The binder covers a mixed surface on an N-acetyltransferase domain-containing protein from Stappiaceae. Target helices supply tryptophans and amide side chains, while neighbouring strands supply methionine and leucines. Around this hydrophobic material lie acidic loop residues and a polar stretch carrying histidine and arginines.

Target sequence: MQGSCVVTSAQAADVEEITKVLRRSIAELCVADHLGETSKLEPWLANKTAENVLQWIEGPDLVVAAHLQTDSTRFIAGVGMASKVGEVLLNYVHPDARLGGVSKTVMLSLEDHLRKLGLTKARLTSTVTAERFYRSIGYIETGGTRSHRGVVVRDFEKVF

Starting binder, a 71-residue miniprotein: SEQVKREYQEILKGPLSDVFIYIDLEEEGGYSEEEMIASIVEKTGLPREEVERAYKLAKRHPEFLDSFPWQ

The two are predicted to dock like this:
Amino acid sequence: MQGSCVVTSAQAADVEEITKVLRRSIAELCVADHLGETSKLEPWLANKTAENVLQWIEGPDLVVAAHLQTDSTRFIAGVGMASKVGEVLLNYVHPDARLGGVSKTVMLSLEDHLRKLGLTKARLTSTVTAERFYRSIGYIETGGTRSHRGVVVRDFEKVF
Amino acid sequence: SEQVKREYQEILKGPLSDVFIYIDLEEEGGYSEEEMIASIVEKTGLPREEVERAYKLAKRHPEFLDSFPWQ
């Protein structure tokens, strides 16, 4: 994927596009985690609604959108979210933008925001499929695996 | 009820939203209530009594956890 990627705060006008990115990323790119099983996929998708996305954008935590501009298209290629106490809550990439560094760019933007808030670390809960990615950008596991809404996850942190 | 909905909206706007996030993320981890409350106090920096209040509210209204983001 070749193009420029700019991460900005999400706006209410972006809600429908962001919701689609979240839902498509989960359904199409997280198959190793849910295996297409309704009992794992449905709960993961259930709260990714336009109403909830708008609520998150208007709430106290940071929601960002990564905008990708190529020669022929401009679209939201990634979505990130972080709480004001340092928990990374969302990091999803558009299926058409995978392998282009969008997730890393989103994470760097969230981490910069957390540093500006005065936080000394970021925390996150990762699916099994994403663990290699988070290790590659400096996250270290802080616990064993557990189930979260039917999906196997593990906690990570990165000290700034 | 309308009163419960208003309480939920106030939580979304305030610091207790962080407590609900961690309750959702950690409730299946096999922790005792005491362990969860202590962990949440450490992570959020909020007064323990406020964390306990939010924890009890989440136990009475688990549907509120469904609208919080999680990865």

Every structure here, and every rise, fall or lack of change in affinity, is computed rather than measured.

In the starting model, binder helix 2 lies across target V85, E87 and L89 and reaches target H148 and R149. In the binder's C-terminal loop, P69 and W70 rest against several target side chains. Each step mutates the best design so far, called the parent, and all mutations are in the binder.

Step 1, L25->S + P69->Y, is expected to reduce affinity. In the parent, L25 of helix 2 leans on target E87 and makes a backbone hydrogen bond to target R146, while P69 nestles among target W56, M81, L89 and L90. Serine offers less packing surface, and tyrosine may be too large for the proline's site. The variant cannot be placed reliably on the target, so both explanations are inferences, and the parent stays.

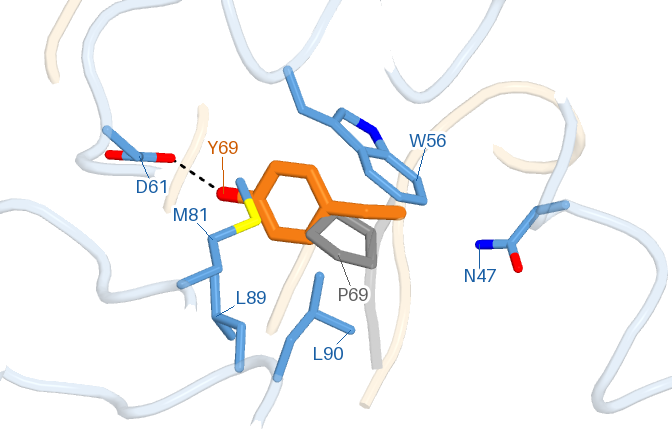
Binder P69->Y near target W56, M81, L89 and L90, with the old side chain gray, the new one orange and target residues blue. In every panel, a dashed line is a polar contact in that particular model; the discussion ignores those that don't recur across predictions.

Step 2 makes S67->D, and predicted affinity falls. S67, in helix 5, hydrogen-bonds through its backbone to target W56. Aspartate could in principle keep that bond, so the cost may come from bringing a charge to the interface, but there is no dependable model of the complex to check. Serine stays.

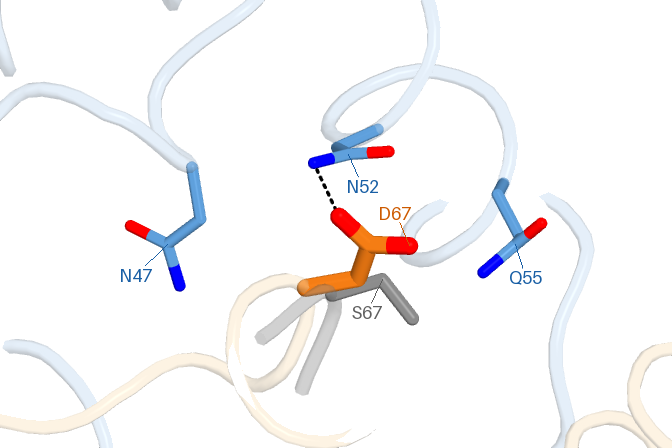
Binder S67->D with target N47, N52 and Q55.

In step 3, F20->K + P69->M is expected to reduce affinity. F20 in helix 2 has no steady contact with the target, though it may support the binder's own fold. Methionine keeps position 69 hydrophobic but gives up the rigid ring that sits against target W56 and L89. The variant's placement is uncertain, and it is dropped. Both proline replacements hint that shape matters here, although neither is tested alone.

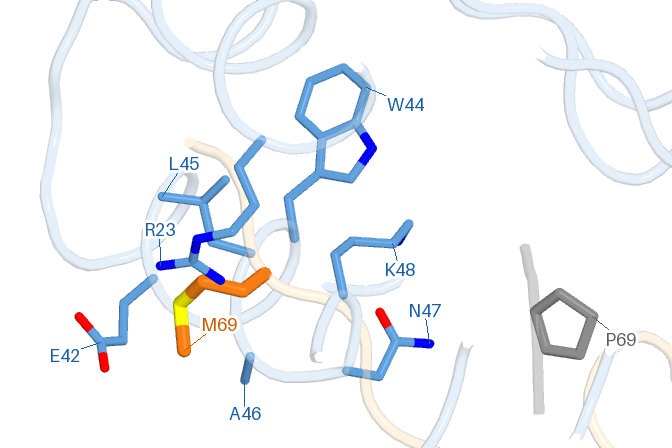
Binder P69->M, with the variant laid onto the parent's pose and target residues including W44, N47 and K48 drawn.

Step 4 introduces D66->L, with lower affinity as the expected result. D66 in helix 5 forms a salt bridge with target R149, which leucine cannot do. No clear binding mode emerges, but the lost charge pair is a plausible cause. Aspartate is retained.

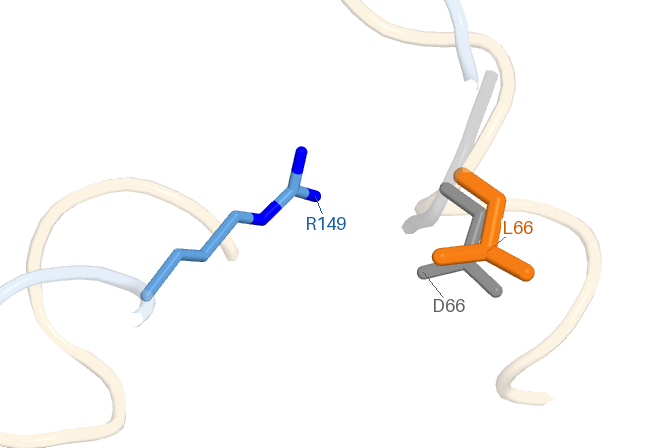
Binder D66->L beside target R149.

Step 5, Y22->L + K43->L, is predicted to weaken binding. Y22 in helix 2 lies against target V85 and E87 and hydrogen-bonds to the latter, while K43 in helix 3 touches target R123. Leucine lacks tyrosine's hydroxyl, which may matter, but with paired mutations and no trustworthy structure the cause stays open. Neither is kept.

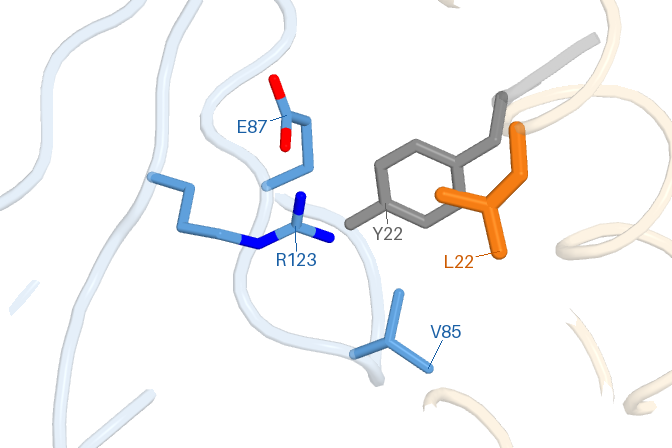
Binder Y22->L with target V85, E87 and R123.

Step 6, G29->R, is expected to leave affinity about the same. The glycine, in the loop after helix 2, only grazes target R146. Arginine rests against that residue and forms a salt bridge with target D155, while binder W70 loses contact with target P43. Repulsion between the two arginines and the lost packing may offset the new bridge. The parent is unchanged.

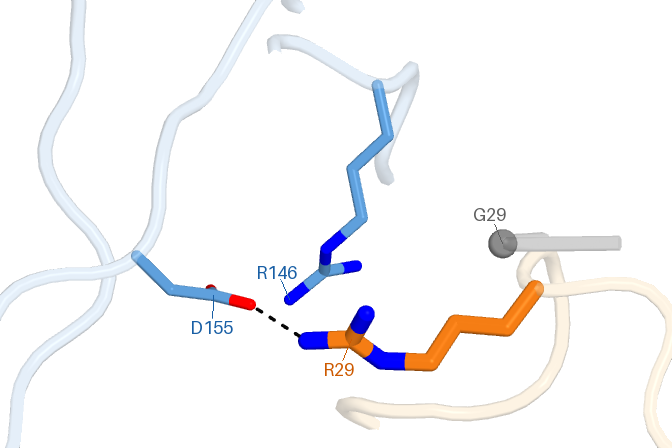
Binder G29->R with target R146 and D155.

Step 7 combines D18->V + K43->Y and is expected to reduce affinity. D18 in helix 2 has mixed surroundings: it pairs with target K84 and touches target V85, but sits near the like charge of target D61. Valine removes both attraction and repulsion, and tyrosine puts a bulky ring where lysine meets target R123. The variant finds no convincing position, so the two effects cannot be separated, and it is discarded.

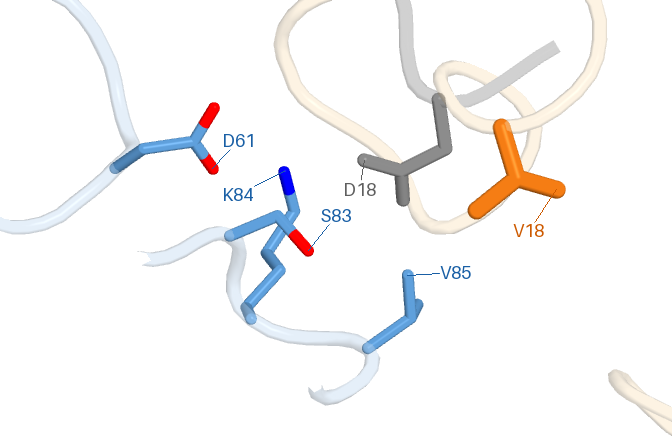
Binder D18->V among target D61, S83, K84 and V85.

With Y8->M + D18->I in step 8, predicted affinity holds roughly steady. In helix 1, methionine gives up tyrosine's faint contact with target Q55. I18 trades aspartate's charge interactions for packing against target V85 and E87. Other contacts shift both ways: binder L46 reaches target V85, for example, while binder Y22 leaves it. Position 18 thus appears to tolerate a hydrophobic residue, but the pair is not carried forward.

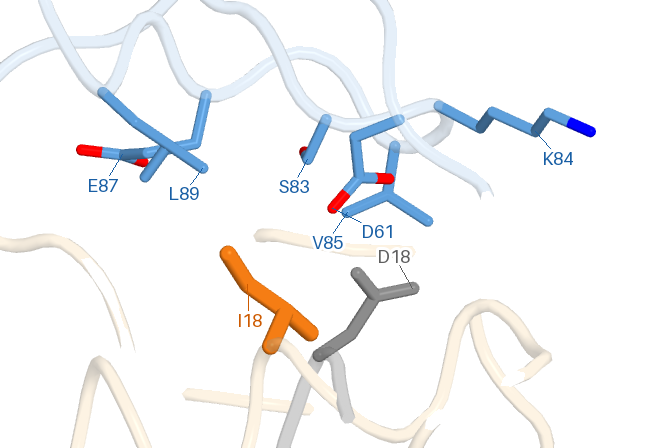
Binder D18->I with target residues including D61, K84, V85 and E87.

Step 9, I21->A, is expected to reduce affinity. I21 in helix 2 sits against target L89, and alanine is probably too short to cover that leucine. This reading rests on the parent, since the variant's binding geometry is unresolved. The starting design remains the parent.

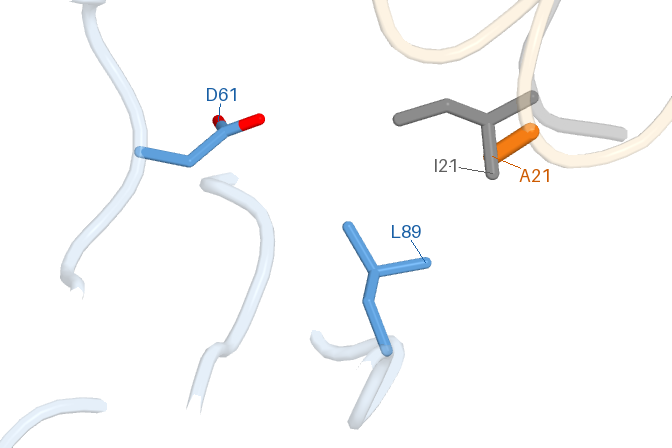
Binder I21->A with target D61 and L89.

Step 10, L12->K + I21->Y, is expected to enhance affinity. In helix 1, lysine replaces leucine's packing against target Q55 with a hydrogen bond. Y21 keeps the contact with target L89 and extends to target E87. Elsewhere, binder D66 gains a backbone hydrogen bond to target N47, while binder D18 loses its bridge to target K84, binder L25 leaves target E87, and binder Q71 loses its backbone bond to target L89. A polar partner for glutamine and broader cover for leucine could each help, so the credit belongs to the pair. This variant becomes the parent.

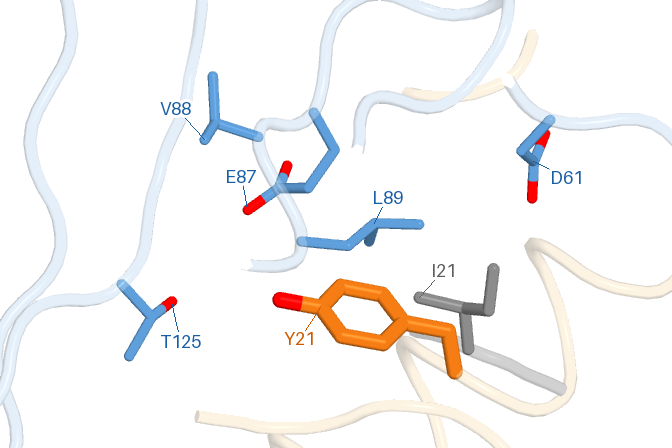
Binder I21->Y with target residues including E87, V88 and L89.

In step 11, K43->S + F68->H is expected to reduce affinity sharply. K43 now only brushes target V85 and R123, and F68, in the C-terminal loop, bonds to target N47 through its backbone. These contacts do not explain so large a loss, and the variant yields no reliable complex. It is set aside.

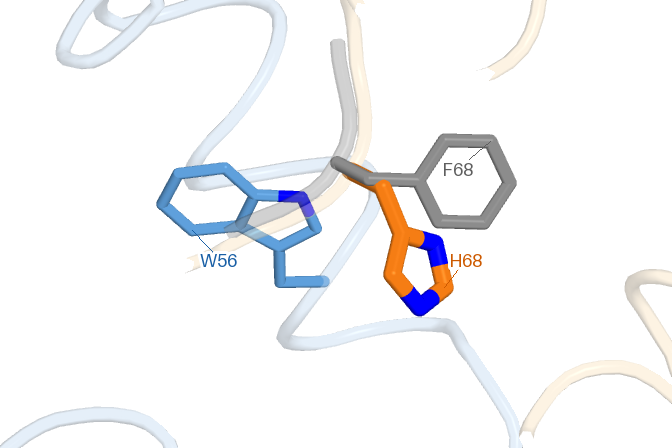
Binder F68->H beside target W56.

Step 12 makes E28->H + Q71->V, and computed affinity drops. Loop residue E28 lies against target S147 and H148 and hydrogen-bonds to target S147 and the backbone of target R149. The terminal Q71 makes only glancing contacts. Histidine may fail to reproduce the carboxylate's bonds, though the variant's position is too doubtful to confirm this or to clear valine. The parent stands.

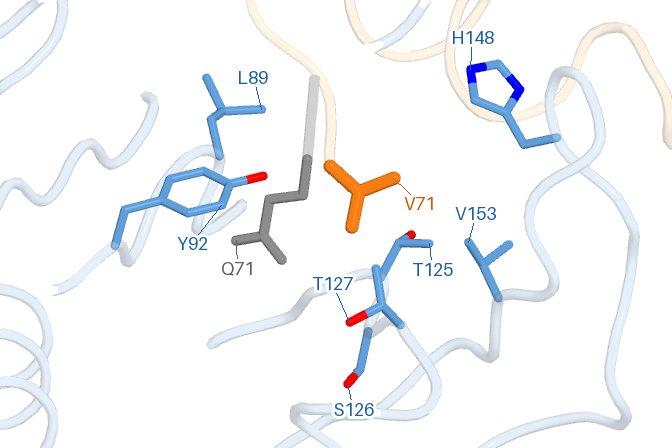
Binder Q71->V with target residues including L89, Y92, T125 and H148.

For step 13, T44->Q, a large reduction in affinity is expected. T44 in helix 3 scarcely reaches target V85, so its contact does not account for the result. The longer glutamine might disturb the binder's own packing, but no credible bound structure is available to show it. Threonine stays.

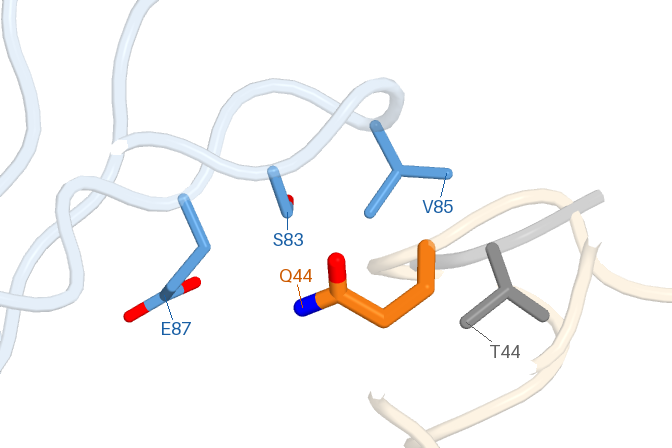
Binder T44->Q, with the variant laid onto the parent's pose, near target S83, V85 and E87.

Step 14, D18->L + F68->M, is expected to enhance affinity. D18 has already lost its salt bridge in this parent but still sits near target D61. Leucine removes that like-charge pairing, keeps contact with target V85 and adds target S83. M68 preserves the backbone bond to target N47. The visible change is at position 18, yet methionine may contribute, and the earlier pairs containing valine or isoleucine show that a hydrophobic residue at 18 does not guarantee a gain. Both mutations pass into the new parent.

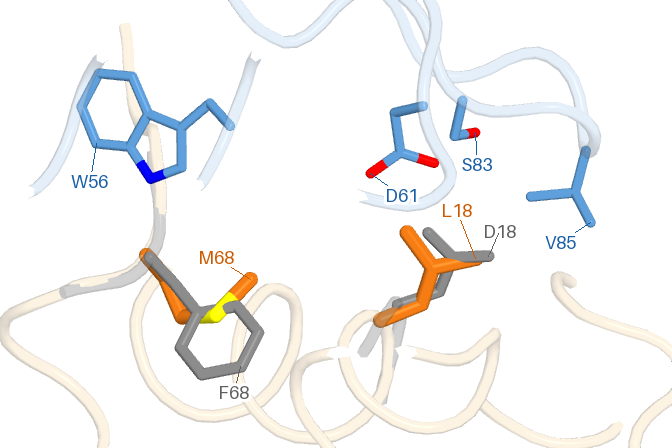
Binder D18->L + F68->M with target W56, D61, S83 and V85.

Step 15 brings D24->E, which is expected to reduce affinity greatly. D24 in helix 2 hydrogen-bonds to target H148 through both backbone and side chain, and forms a salt bridge with target R149. Glutamate keeps the charge and adds just one methylene, yet the binder can no longer be positioned with confidence. This suggests that the site depends on exact reach as well as charge. Aspartate is kept.

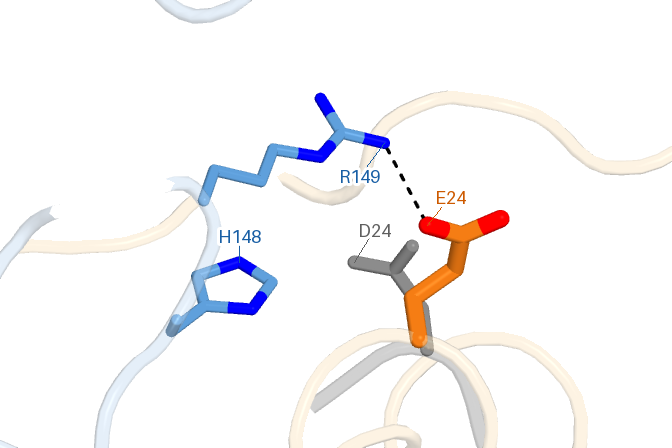
Binder D24->E with target H148 and R149.

In step 16, L25->M + W70->I lowers predicted affinity. Methionine reproduces leucine's contacts with target T125, H148 and R146. W70, however, spans target P43, W44, N47, H148 and R149, and of these isoleucine keeps only N47, adding a backbone bond to target K48. Binder D66 also loses its bridge to target R149, although binder K43 gains contact with target R123. Losing the broad indole ring is the likelier cause, though it is not isolated. The pair is rejected.

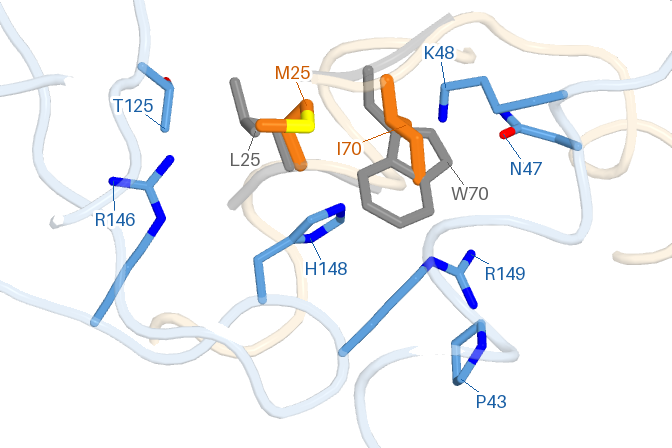
Binder L25->M + W70->I with target residues including P43, N47, T125, H148 and R149.

Step 17 applies G29->R to the current parent and is expected to enhance affinity. As in step 6, arginine turns a faint touch on target R146 into packing and pairs with target D155. This time binder E26 also forms a salt bridge with target R146, which may ease the repulsion between the arginines. Binder K43 gains a backbone bond to target R123, while binder E28 loses its bond to the backbone of target R149. The same mutation can thus fare differently in a different background. R29 joins the parent.

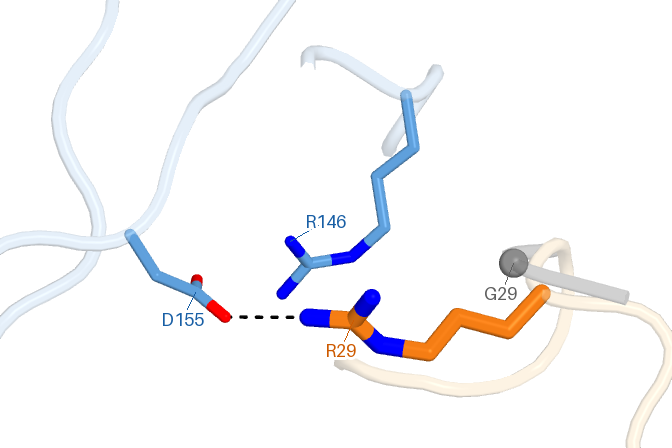
Binder G29->R beside target R146 and D155.

Step 18, G14->L, is expected to reduce affinity by a wide margin. The glycine, in the loop after helix 1, hardly meets target P60, whereas leucine settles against it. However, binder L18 loses contact with target S83, and binder P69 with target L90. The added bulk, or the loss of glycine's backbone freedom, may shift how the whole binder sits. Glycine is retained.

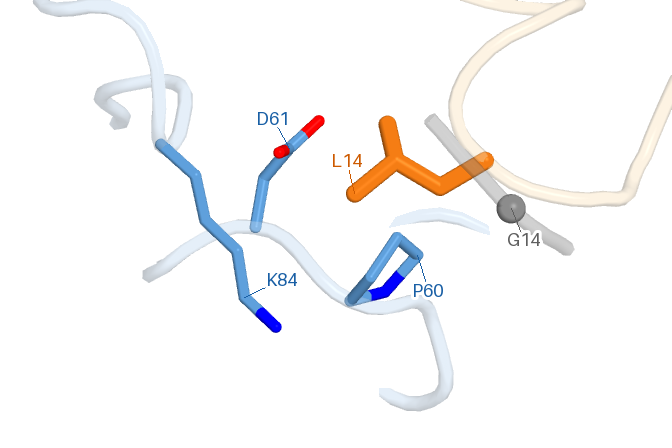
Binder G14->L with target P60, D61 and K84.

The best design is the one from step 17, carrying L12->K + D18->L + I21->Y + G29->R + F68->M. It is predicted to bind far better than the start, and its modelled interface is moderately confident.

Final sequence: SEQVKREYQEIKKGPLSLVFYYIDLEEERGYSEEEMIASIVEKTGLPREEVERAYKLAKRHPEFLDSMPWQ

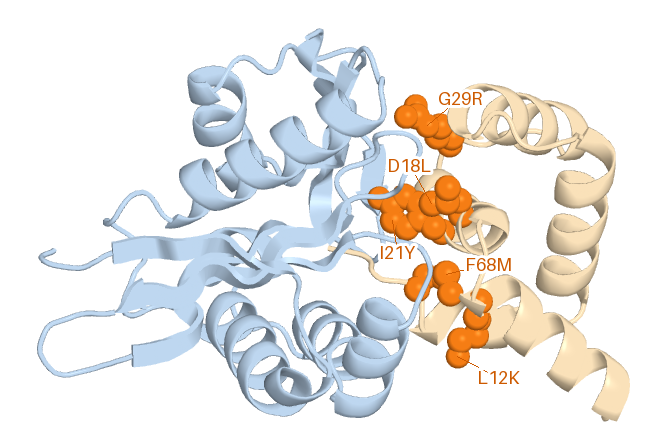
The whole final complex, with the target pale blue, the binder pale orange and side chains that differ from the start as orange spheres.

The predictions favor a binder that holds this target with helix 2 and the C-terminal segment together. On helix 2, they favor leucine at 18 against target S83 and V85, a large side chain such as tyrosine at 21 over target L89, and tyrosine at 22 bonding to target E87. Near the C-terminus, they favor compact proline at 69 in the target's hydrophobic patch and broad tryptophan at 70. These preferences, like lysine at 12 and methionine at 68, rest mostly on paired mutations.

Single mutations support aspartates at binder positions 24 and 66 facing target R149 and, in the later background, arginine at 29 facing target D155. The changes to avoid, by these predictions, are lengthening binder D24, removing the charge at 66, shrinking 21 to alanine, placing aspartate at 67, and putting leucine at 14 or glutamine at 44, even though the original residues at those last two positions make little contact with the target.